# Fitting a minibinder to a citrate lyase acyl carrier protein

A phenylalanine presents its aromatic ring from a helix of the *Desulfovibrio* citrate lyase acyl carrier protein. Together with nearby loops and a second helix bearing a cysteine, it forms the site for an 87-residue helical minibinder. All structures and binding effects described here, however plausible, are computed predictions rather than measurements.

Target sequence: MSARISALAGTLESNDILITISSVDGGANSVSLSSIVINQFGPAIRAVIDQCLASSGLSGVEVTAQDKGALECTIKARMETAIARYKEKM

Starting binder sequence: SRRARVINIIVRELAKEFKKLVIDPKDQDQERQFIVQLKQKVEKVLKENGLSDSEKFKVAAKLDKKLNKKAKTPEDLRKLIEEMAAQ

A model of the two together, with the target as the first chain:
């Protein structure tokens, strides 16, 4: 069995977002988002995550995002960091 | 610098908006509303100051570092914003 890969960036503190990227069997990517402001900002948060993931070229990953009100620049920075950390383990 | 000036505008606008705000620690709706107002004000000021997308990102990133360096809770954020506006 191949080893599973997992990487994190961010925290669960106020105004931050915790991003976890984990390898999964299969080629499809998935994103799971929770946010304290999901009703007001959910589509915008998801769009940033989707764009970063699409730009990464990764396949076969599950992205879990737990948002505590991060600014969009924070979301992008955490996604880019998590992606970089994940790629280092590949 | 331009980035510092825009950050000062954001901080002063936030401090005015939160001046009379009371955050009941037992009321999750008040925490949510505080965060919504914070995010909306930041985006509004960035838009109004005619910044390119690259400049908006850099200003927001610098603001984020200042806010996340010391603030763990909404009350920490509120206090920090007041302190920054007084400078």
């Amino acid at each position: 069995m191949s080893a599973r890969i997992s990487a994190l960036a961010g925290t669960l503190e106020s105004n931050d977002i915790l991003i976890t990227i984990s390898s999964v069997d299969g080629g499809a990517n998935s994103v799971s988002l929770s946010s304290i402001v999901i009703n007001q900002f959910g589509p915008a948060i998801r769009a940033v995550i989707d764009q970063c993931l699409a730009s990464s070229g990764l396949s076969g990953v599950e992205v879990t995002a737990q948002d505590k009100g991060a600014l969009e620049c924070t979301i992008k920075a955490r996604m880019e960091t998590a992606i970089a950390r994940y790629k280092e383990k590949m | 610098s331009r980035r510092a000036r825009v950050i000062n505008i954001i901080v002063r606008e936030l401090a005015k908006e939160f001046k009379k705000l009371v955050i009941d620690p037992k009321d999750q709706d008040q925490e949510r509303q505080f965060i919504v107002q914070l995010k909306q004000k930041v985006e509004k000021v960035l838009k109004e100051n005619g910044l390119s997308d690259s400049e908006k990102f850099k200003v927001a990133a610098k603001l984020d570092k200042k806010l996340n360096k010391k603030a763990k809770t909404p009350e920490d954020l509120r206090k920090l914003i007041e302190e920054m506006a007084a400078q």

Each mutant is made from, and compared with, the working design: the best binder so far, initially the starting sequence. Mutations always refer to the binder.

## Gln40→Glu

Gln40→Glu is predicted to leave affinity about as it is. On binder helix 2, glutamine only grazes target Phe41, whereas glutamate packs against it. Elsewhere, binder Lys72 loses its salt bridge to target Glu13, so gain and loss may cancel. The mutation is not kept.

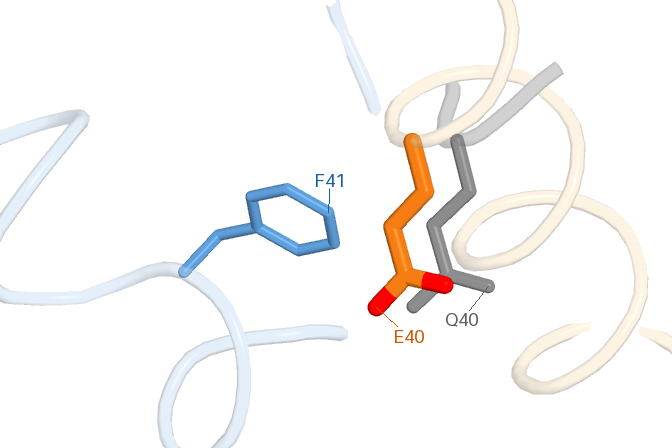
Gln40→Glu, with the old side chain in gray, the new one in orange and target Phe41 in blue. The close-ups each come from a single predicted structure, whose polar contacts are dashed; the text counts only contacts that most of the models share.

## Arg32→His + Val36→Thr

This pair within helix 2 disfavors binding in the model. Arg32 lies at the edge of the interface, but Val36 nestles against target Val37, Gln40 and Phe41. The mutant cannot be placed reliably and is dropped. Threonine's hydroxyl may suit this largely nonpolar patch poorly, although neither mutation is tested alone.

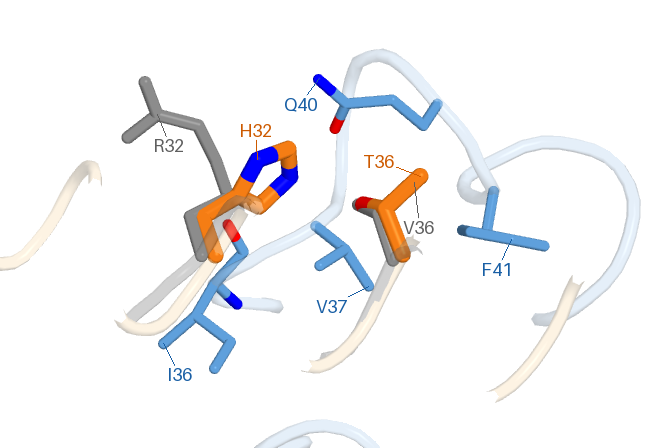
Arg32→His + Val36→Thr, overlaid on the earlier pose beside target Ile36, Val37, Gln40 and Phe41.

## Lys39→Arg + Gln40→Ile

This mutant's affinity is estimated to be lower than that of the working design. On helix 2, Lys39 lies against target Phe41 and Gly69 and hydrogen-bonds to the backbone of target Ala70. Arginine keeps the charge, but its broader tip may not fit. No dependable pose emerges, Ile40 may share responsibility, and the pair is set aside.

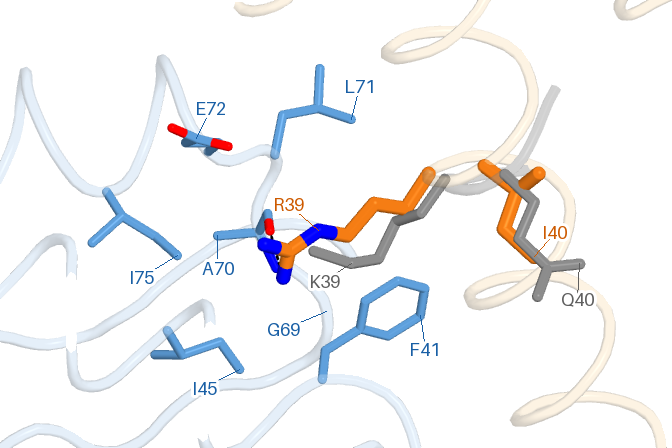
Lys39→Arg + Gln40→Ile near target Phe41, Gly69, Ala70 and Leu71.

## Lys39→Tyr

The Lys39→Tyr mutant shows far poorer predicted binding and is rejected. Its placement is uncertain, but the loss traces to a single position. A rigid ring probably cannot copy the way slender lysine runs past target Phe41 to reach the Ala70 backbone.

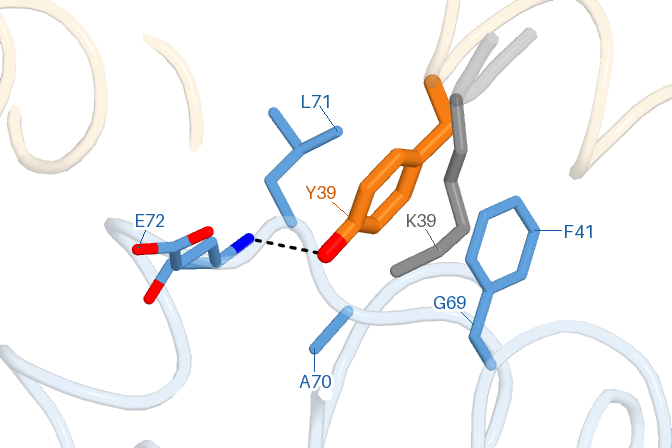
Lys39→Tyr among target Phe41, Gly69, Ala70, Leu71 and Glu72.

## Lys39→Tyr + Thr73→Ser

Together, these mutations are predicted to weaken affinity greatly. Binder Thr73, in a loop, only brushes target Ser14, and trimming it to serine brings no evident rescue. The mutant has no convincing pose and is discarded. Tyr39 alone could account for the result.

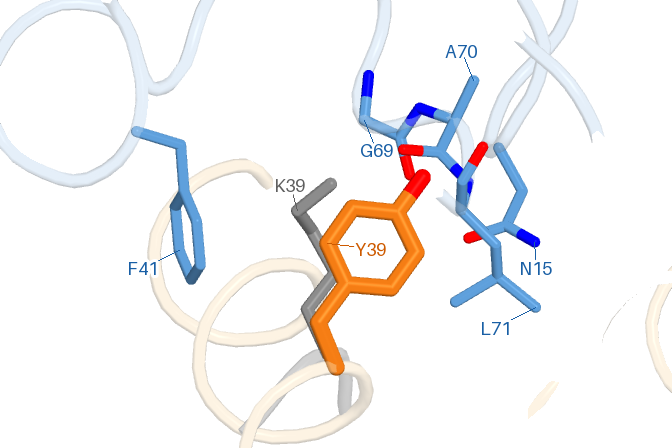
Lys39→Tyr, superimposed on the earlier pose near target Asn15, Phe41 and Ala70.

## Asn68→Gln

Asn68→Gln, within a binder loop, has a roughly neutral influence on modelled binding. Asparagine scarcely reaches target Ser14 and Asn15, while the longer glutamine hydrogen-bonds to the Asn15 backbone and rests on target Asp16. Binder Lys39 also gains contact with target Leu71. These additions bring no clear benefit, so Asn68 stays.

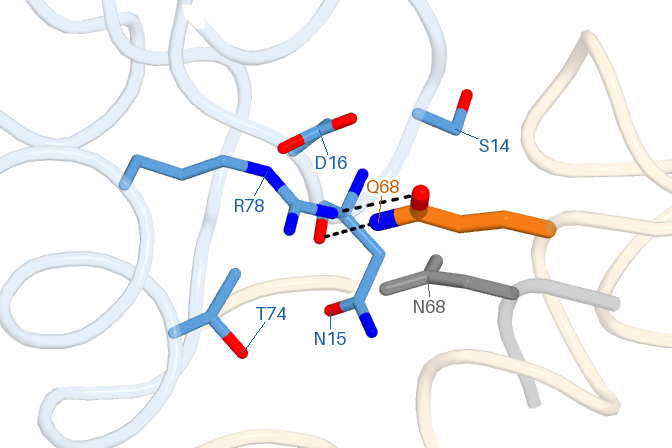
Asn68→Gln beside target Ser14, Asn15 and Asp16.

## Lys39→Tyr + Ala61→Lys

Estimated affinity for this mutant falls far below that of the working design. Ala61, on helix 3, makes only glancing contact with target Cys73. A lysine there apparently cannot make up for the one lost at position 39, and the model finds no trustworthy arrangement. The starting sequence remains the working design.

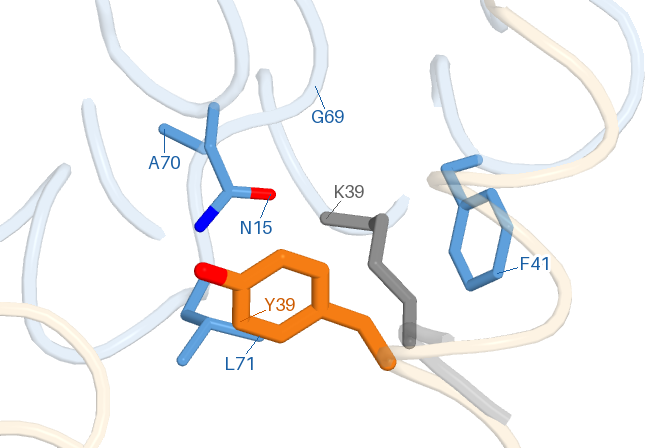
Lys39→Tyr, laid onto the earlier pose with target Phe41, Gly69, Ala70 and Leu71.

## Glu43→Asp + Leu77→Glu

This mutant shows better predicted binding and becomes the working design. On helix 2, Glu43 sits near the like charge of target Glu72. The shorter aspartate remains near that charge but hydrogen-bonds to the Glu72 backbone. On helix 4, Glu77 replaces a marginal leucine contact with a hydrogen bond to target Asn15.

Other contacts adjust. Binder Asp53 forms a salt bridge with target Lys76, and binder Lys56 and Phe57 meet target Cys73 and Thr74, respectively, while binder Ile35 and Ala60 lose some packing. Either mutation, or both, could supply the gain.

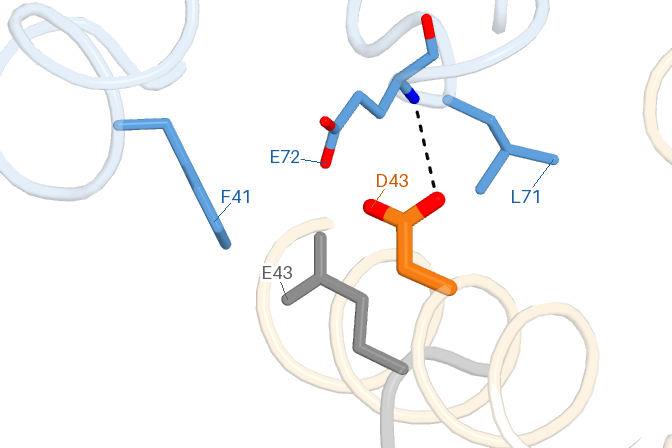
Glu43→Asp beside target Phe41, Leu71 and Glu72.

## Lys39→Trp + Ala60→Ile

These mutations are expected to weaken affinity sharply and are not kept. Bulky tryptophan probably cannot preserve lysine's bond to target Ala70. Isoleucine also adds bulk on helix 3, where Ala60 skims target Leu71, Cys73 and Thr74. Without a reliable pose, crowding at either position remains conjecture.

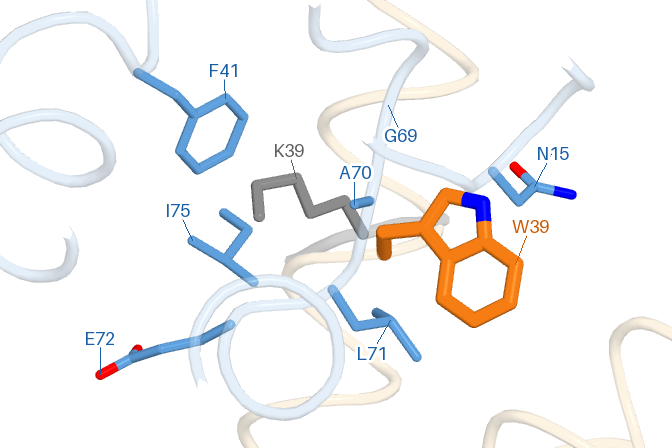
Lys39→Trp, overlaid on the earlier pose near target Phe41, Ala70 and Leu71.

## Asp43→Tyr + Asn68→Tyr

Placing these two tyrosines in the binding region disfavors predicted binding. Tyr43 keeps the backbone bond to target Glu72 and packs against target Phe41 and Leu71, while Tyr68 meets target Asn15 and Leu71. However, the binder shifts. It gains contacts with target Val37 and Ser14 but loses its Asp53 salt bridge and the packing of its Gln40 and Lys56. Those losses may outweigh the gains, and the pair is dropped.

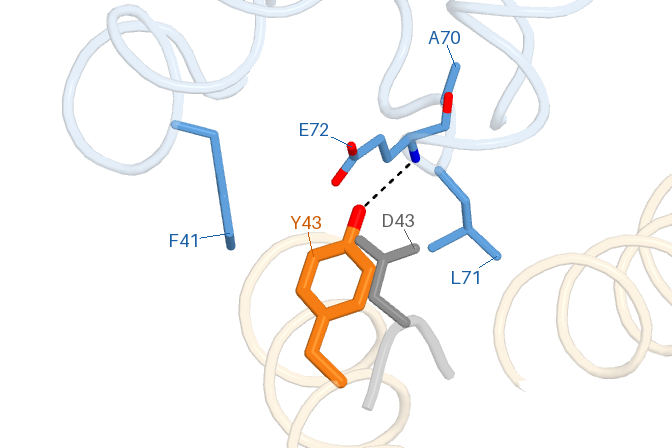
Asp43→Tyr with target Phe41, Ala70, Leu71 and Glu72.

## Arg32→Leu + Asp53→Asn

This mutant's affinity is estimated to be higher than the working design's, and both mutations are carried forward. Leu32, like arginine, hardly engages the target. On helix 3, Asn53 gives up the salt bridge to target Lys76 but still rests against it, and adds packing and a backbone hydrogen bond at target Cys73. Binder Asp43 also escapes the nearby charge of target Glu72. The visible changes center on Asn53, but that does not establish which mutation helps.

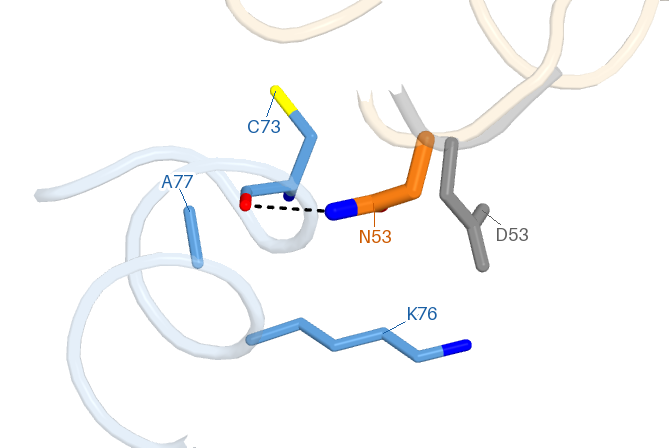
Asp53→Asn beside target Cys73, Lys76 and Ala77.

## Phe57→Met

The Phe57→Met mutant shows better computed binding and becomes the working design. On helix 3, phenylalanine covers target Thr74, Ala77 and Arg78. Methionine keeps the first two and exchanges Arg78 for Cys73. The pose shifts, and binder Asp43 now packs against target Glu72, although their charges are close again. A flexible side chain may let the helices settle together more comfortably.

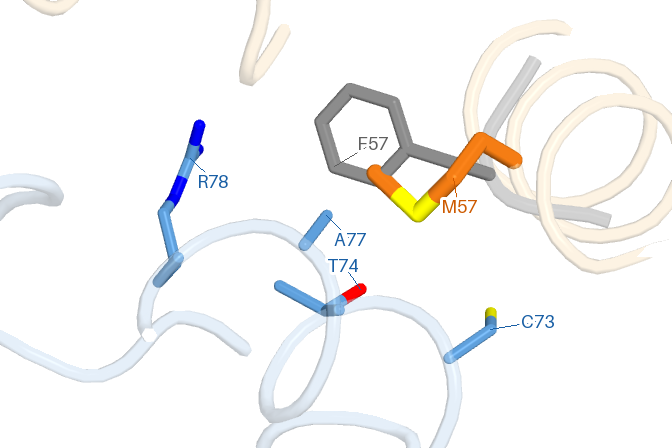
Phe57→Met with target Cys73, Thr74, Ala77 and Arg78.

## Leu46→Ile + Lys70→Arg

This pair is predicted to weaken affinity severely and is rejected. Leu46, on helix 2, only just reaches target Cys73, and binder Lys70, in a loop, has no lasting target partner. The mutant lacks a credible pose, and the contacts do not explain so large a loss.

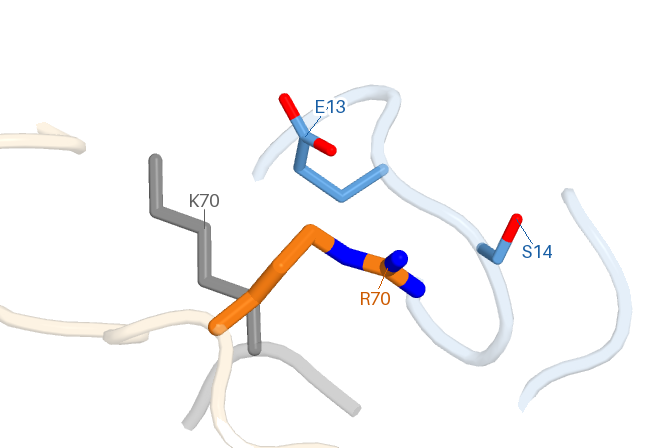
Lys70→Arg near target Glu13 and Ser14.

## Asn53→Asp

Restoring aspartate within the binding region has a roughly neutral influence on predicted binding, so Asn53 stays. Asp53 regains the salt bridge to target Lys76, but loses the contacts with target Cys73 and approaches the like charge of target Glu80. This even trade cautions against crediting Asn53 alone for the earlier gain alongside Leu32.

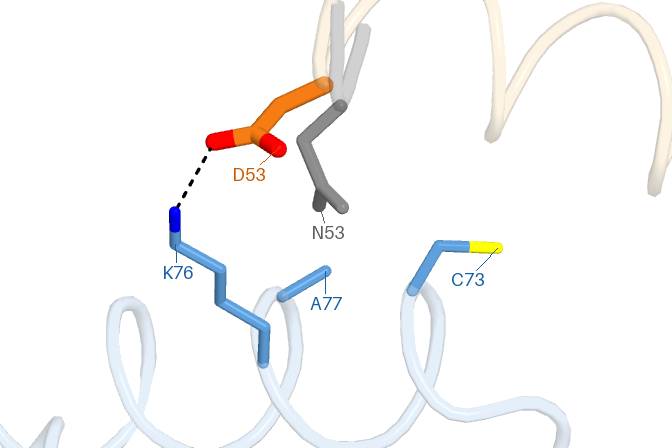
Asn53→Asp beside target Cys73, Lys76 and Ala77.

## Lys39→Glu + Glu77→Gln

This mutant's estimated affinity is far lower than that of the working design. Glutamate at position 39 reverses the charge and cannot donate lysine's hydrogen bond to target Ala70. Binder Glu77 by now has no persistent target contact, making position 39 the likelier cause. The mutant cannot be positioned with confidence and is discarded.

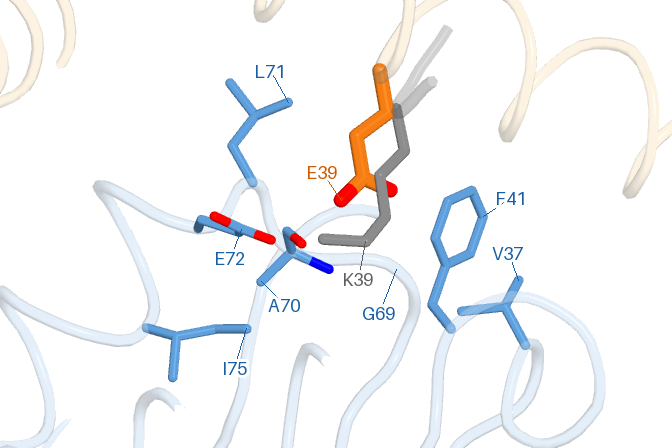
Lys39→Glu, superimposed on the earlier pose near target Phe41, Ala70 and Glu72.

## Gln40→Ile + Lys70→His

This mutant shows poorer predicted binding and is not kept. Ile40 lies against target Phe41, as glutamine does in the working design, and binder position 70 remains disengaged. The salt bridge from binder Lys47 to target Glu72 disappears, but the contacts offer no firm explanation.

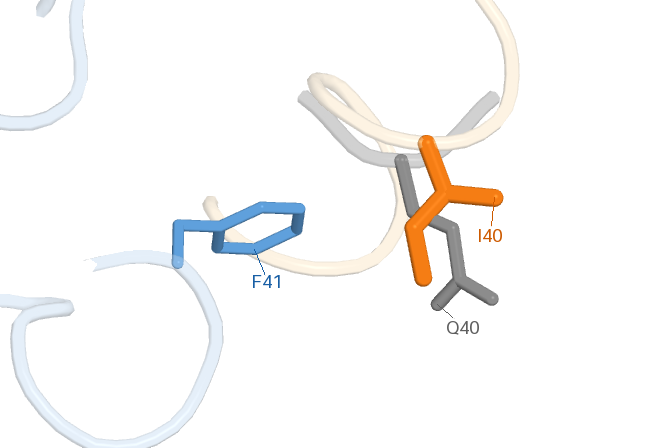
Gln40→Ile beside target Phe41.

## Lys47→Gln + Lys72→Ile

These mutations are predicted to leave affinity essentially unchanged, and the working design stands. Gln47, on helix 2, gives up the salt bridge to target Glu72, while Ile72 brings a previously unengaged loop position against target Glu13. Either the changes offset each other or neither matters much.

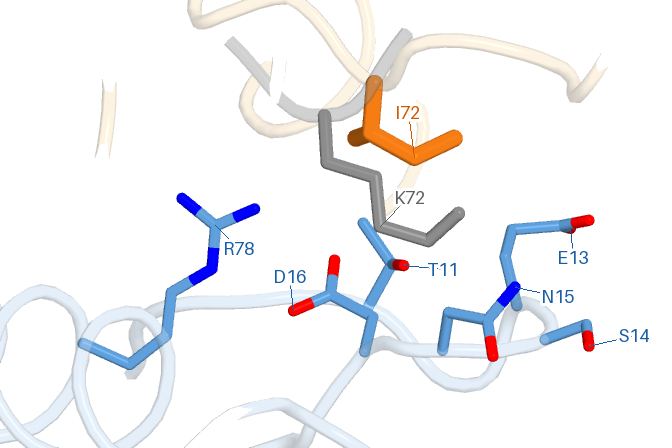
Lys72→Ile near target Thr11, Glu13 and Ser14.

## The final design

The best design carries Arg32→Leu + Glu43→Asp + Asp53→Asn + Phe57→Met + Leu77→Glu. Its predicted binding is far better than that of the start, and its interface is modelled with confidence.

Final binder sequence: SRRARVINIIVRELAKEFKKLVIDPKDQDQELQFIVQLKQKVDKVLKENGLSNSEKMKVAAKLDKKLNKKAKTPEDERKLIEEMAAQ

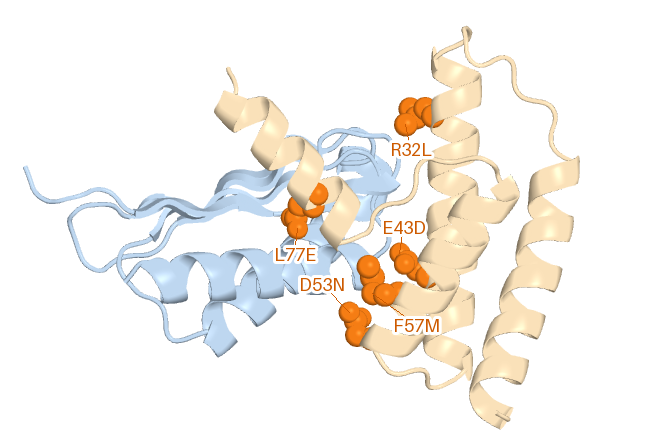
The final complex, with the target in pale blue, the binder in pale orange and side chains that differ from the start as orange spheres.

## What this target wants from a binder

The predictions favor two binder helices that combine close packing with hydrogen bonds to the target's backbone. On helix 2, they favor nonpolar Ile35, Val36 and Val42 against the patch formed by target Ile36, Val37, Phe41 and Leu71, with binder Gln40 alongside. Slender Lys39 reaches the backbone of target Ala70, and short Asp43 reaches that of target Glu72.

On helix 3, they favor flexible methionine over phenylalanine at position 57, joining binder Lys56 around target Cys73. Binder position 53 accepts either asparagine or aspartate.

Above all, the predictions argue against replacing Lys39, since every mutant with an aromatic, acidic or arginine side chain there fares worse. Thr36, Ile40, Ile46 and tyrosines at 43 and 68 also deserve caution, although each appears only in double mutants. Extra contacts from the binder's loop at positions 68 and 72 bring no clear predicted gain.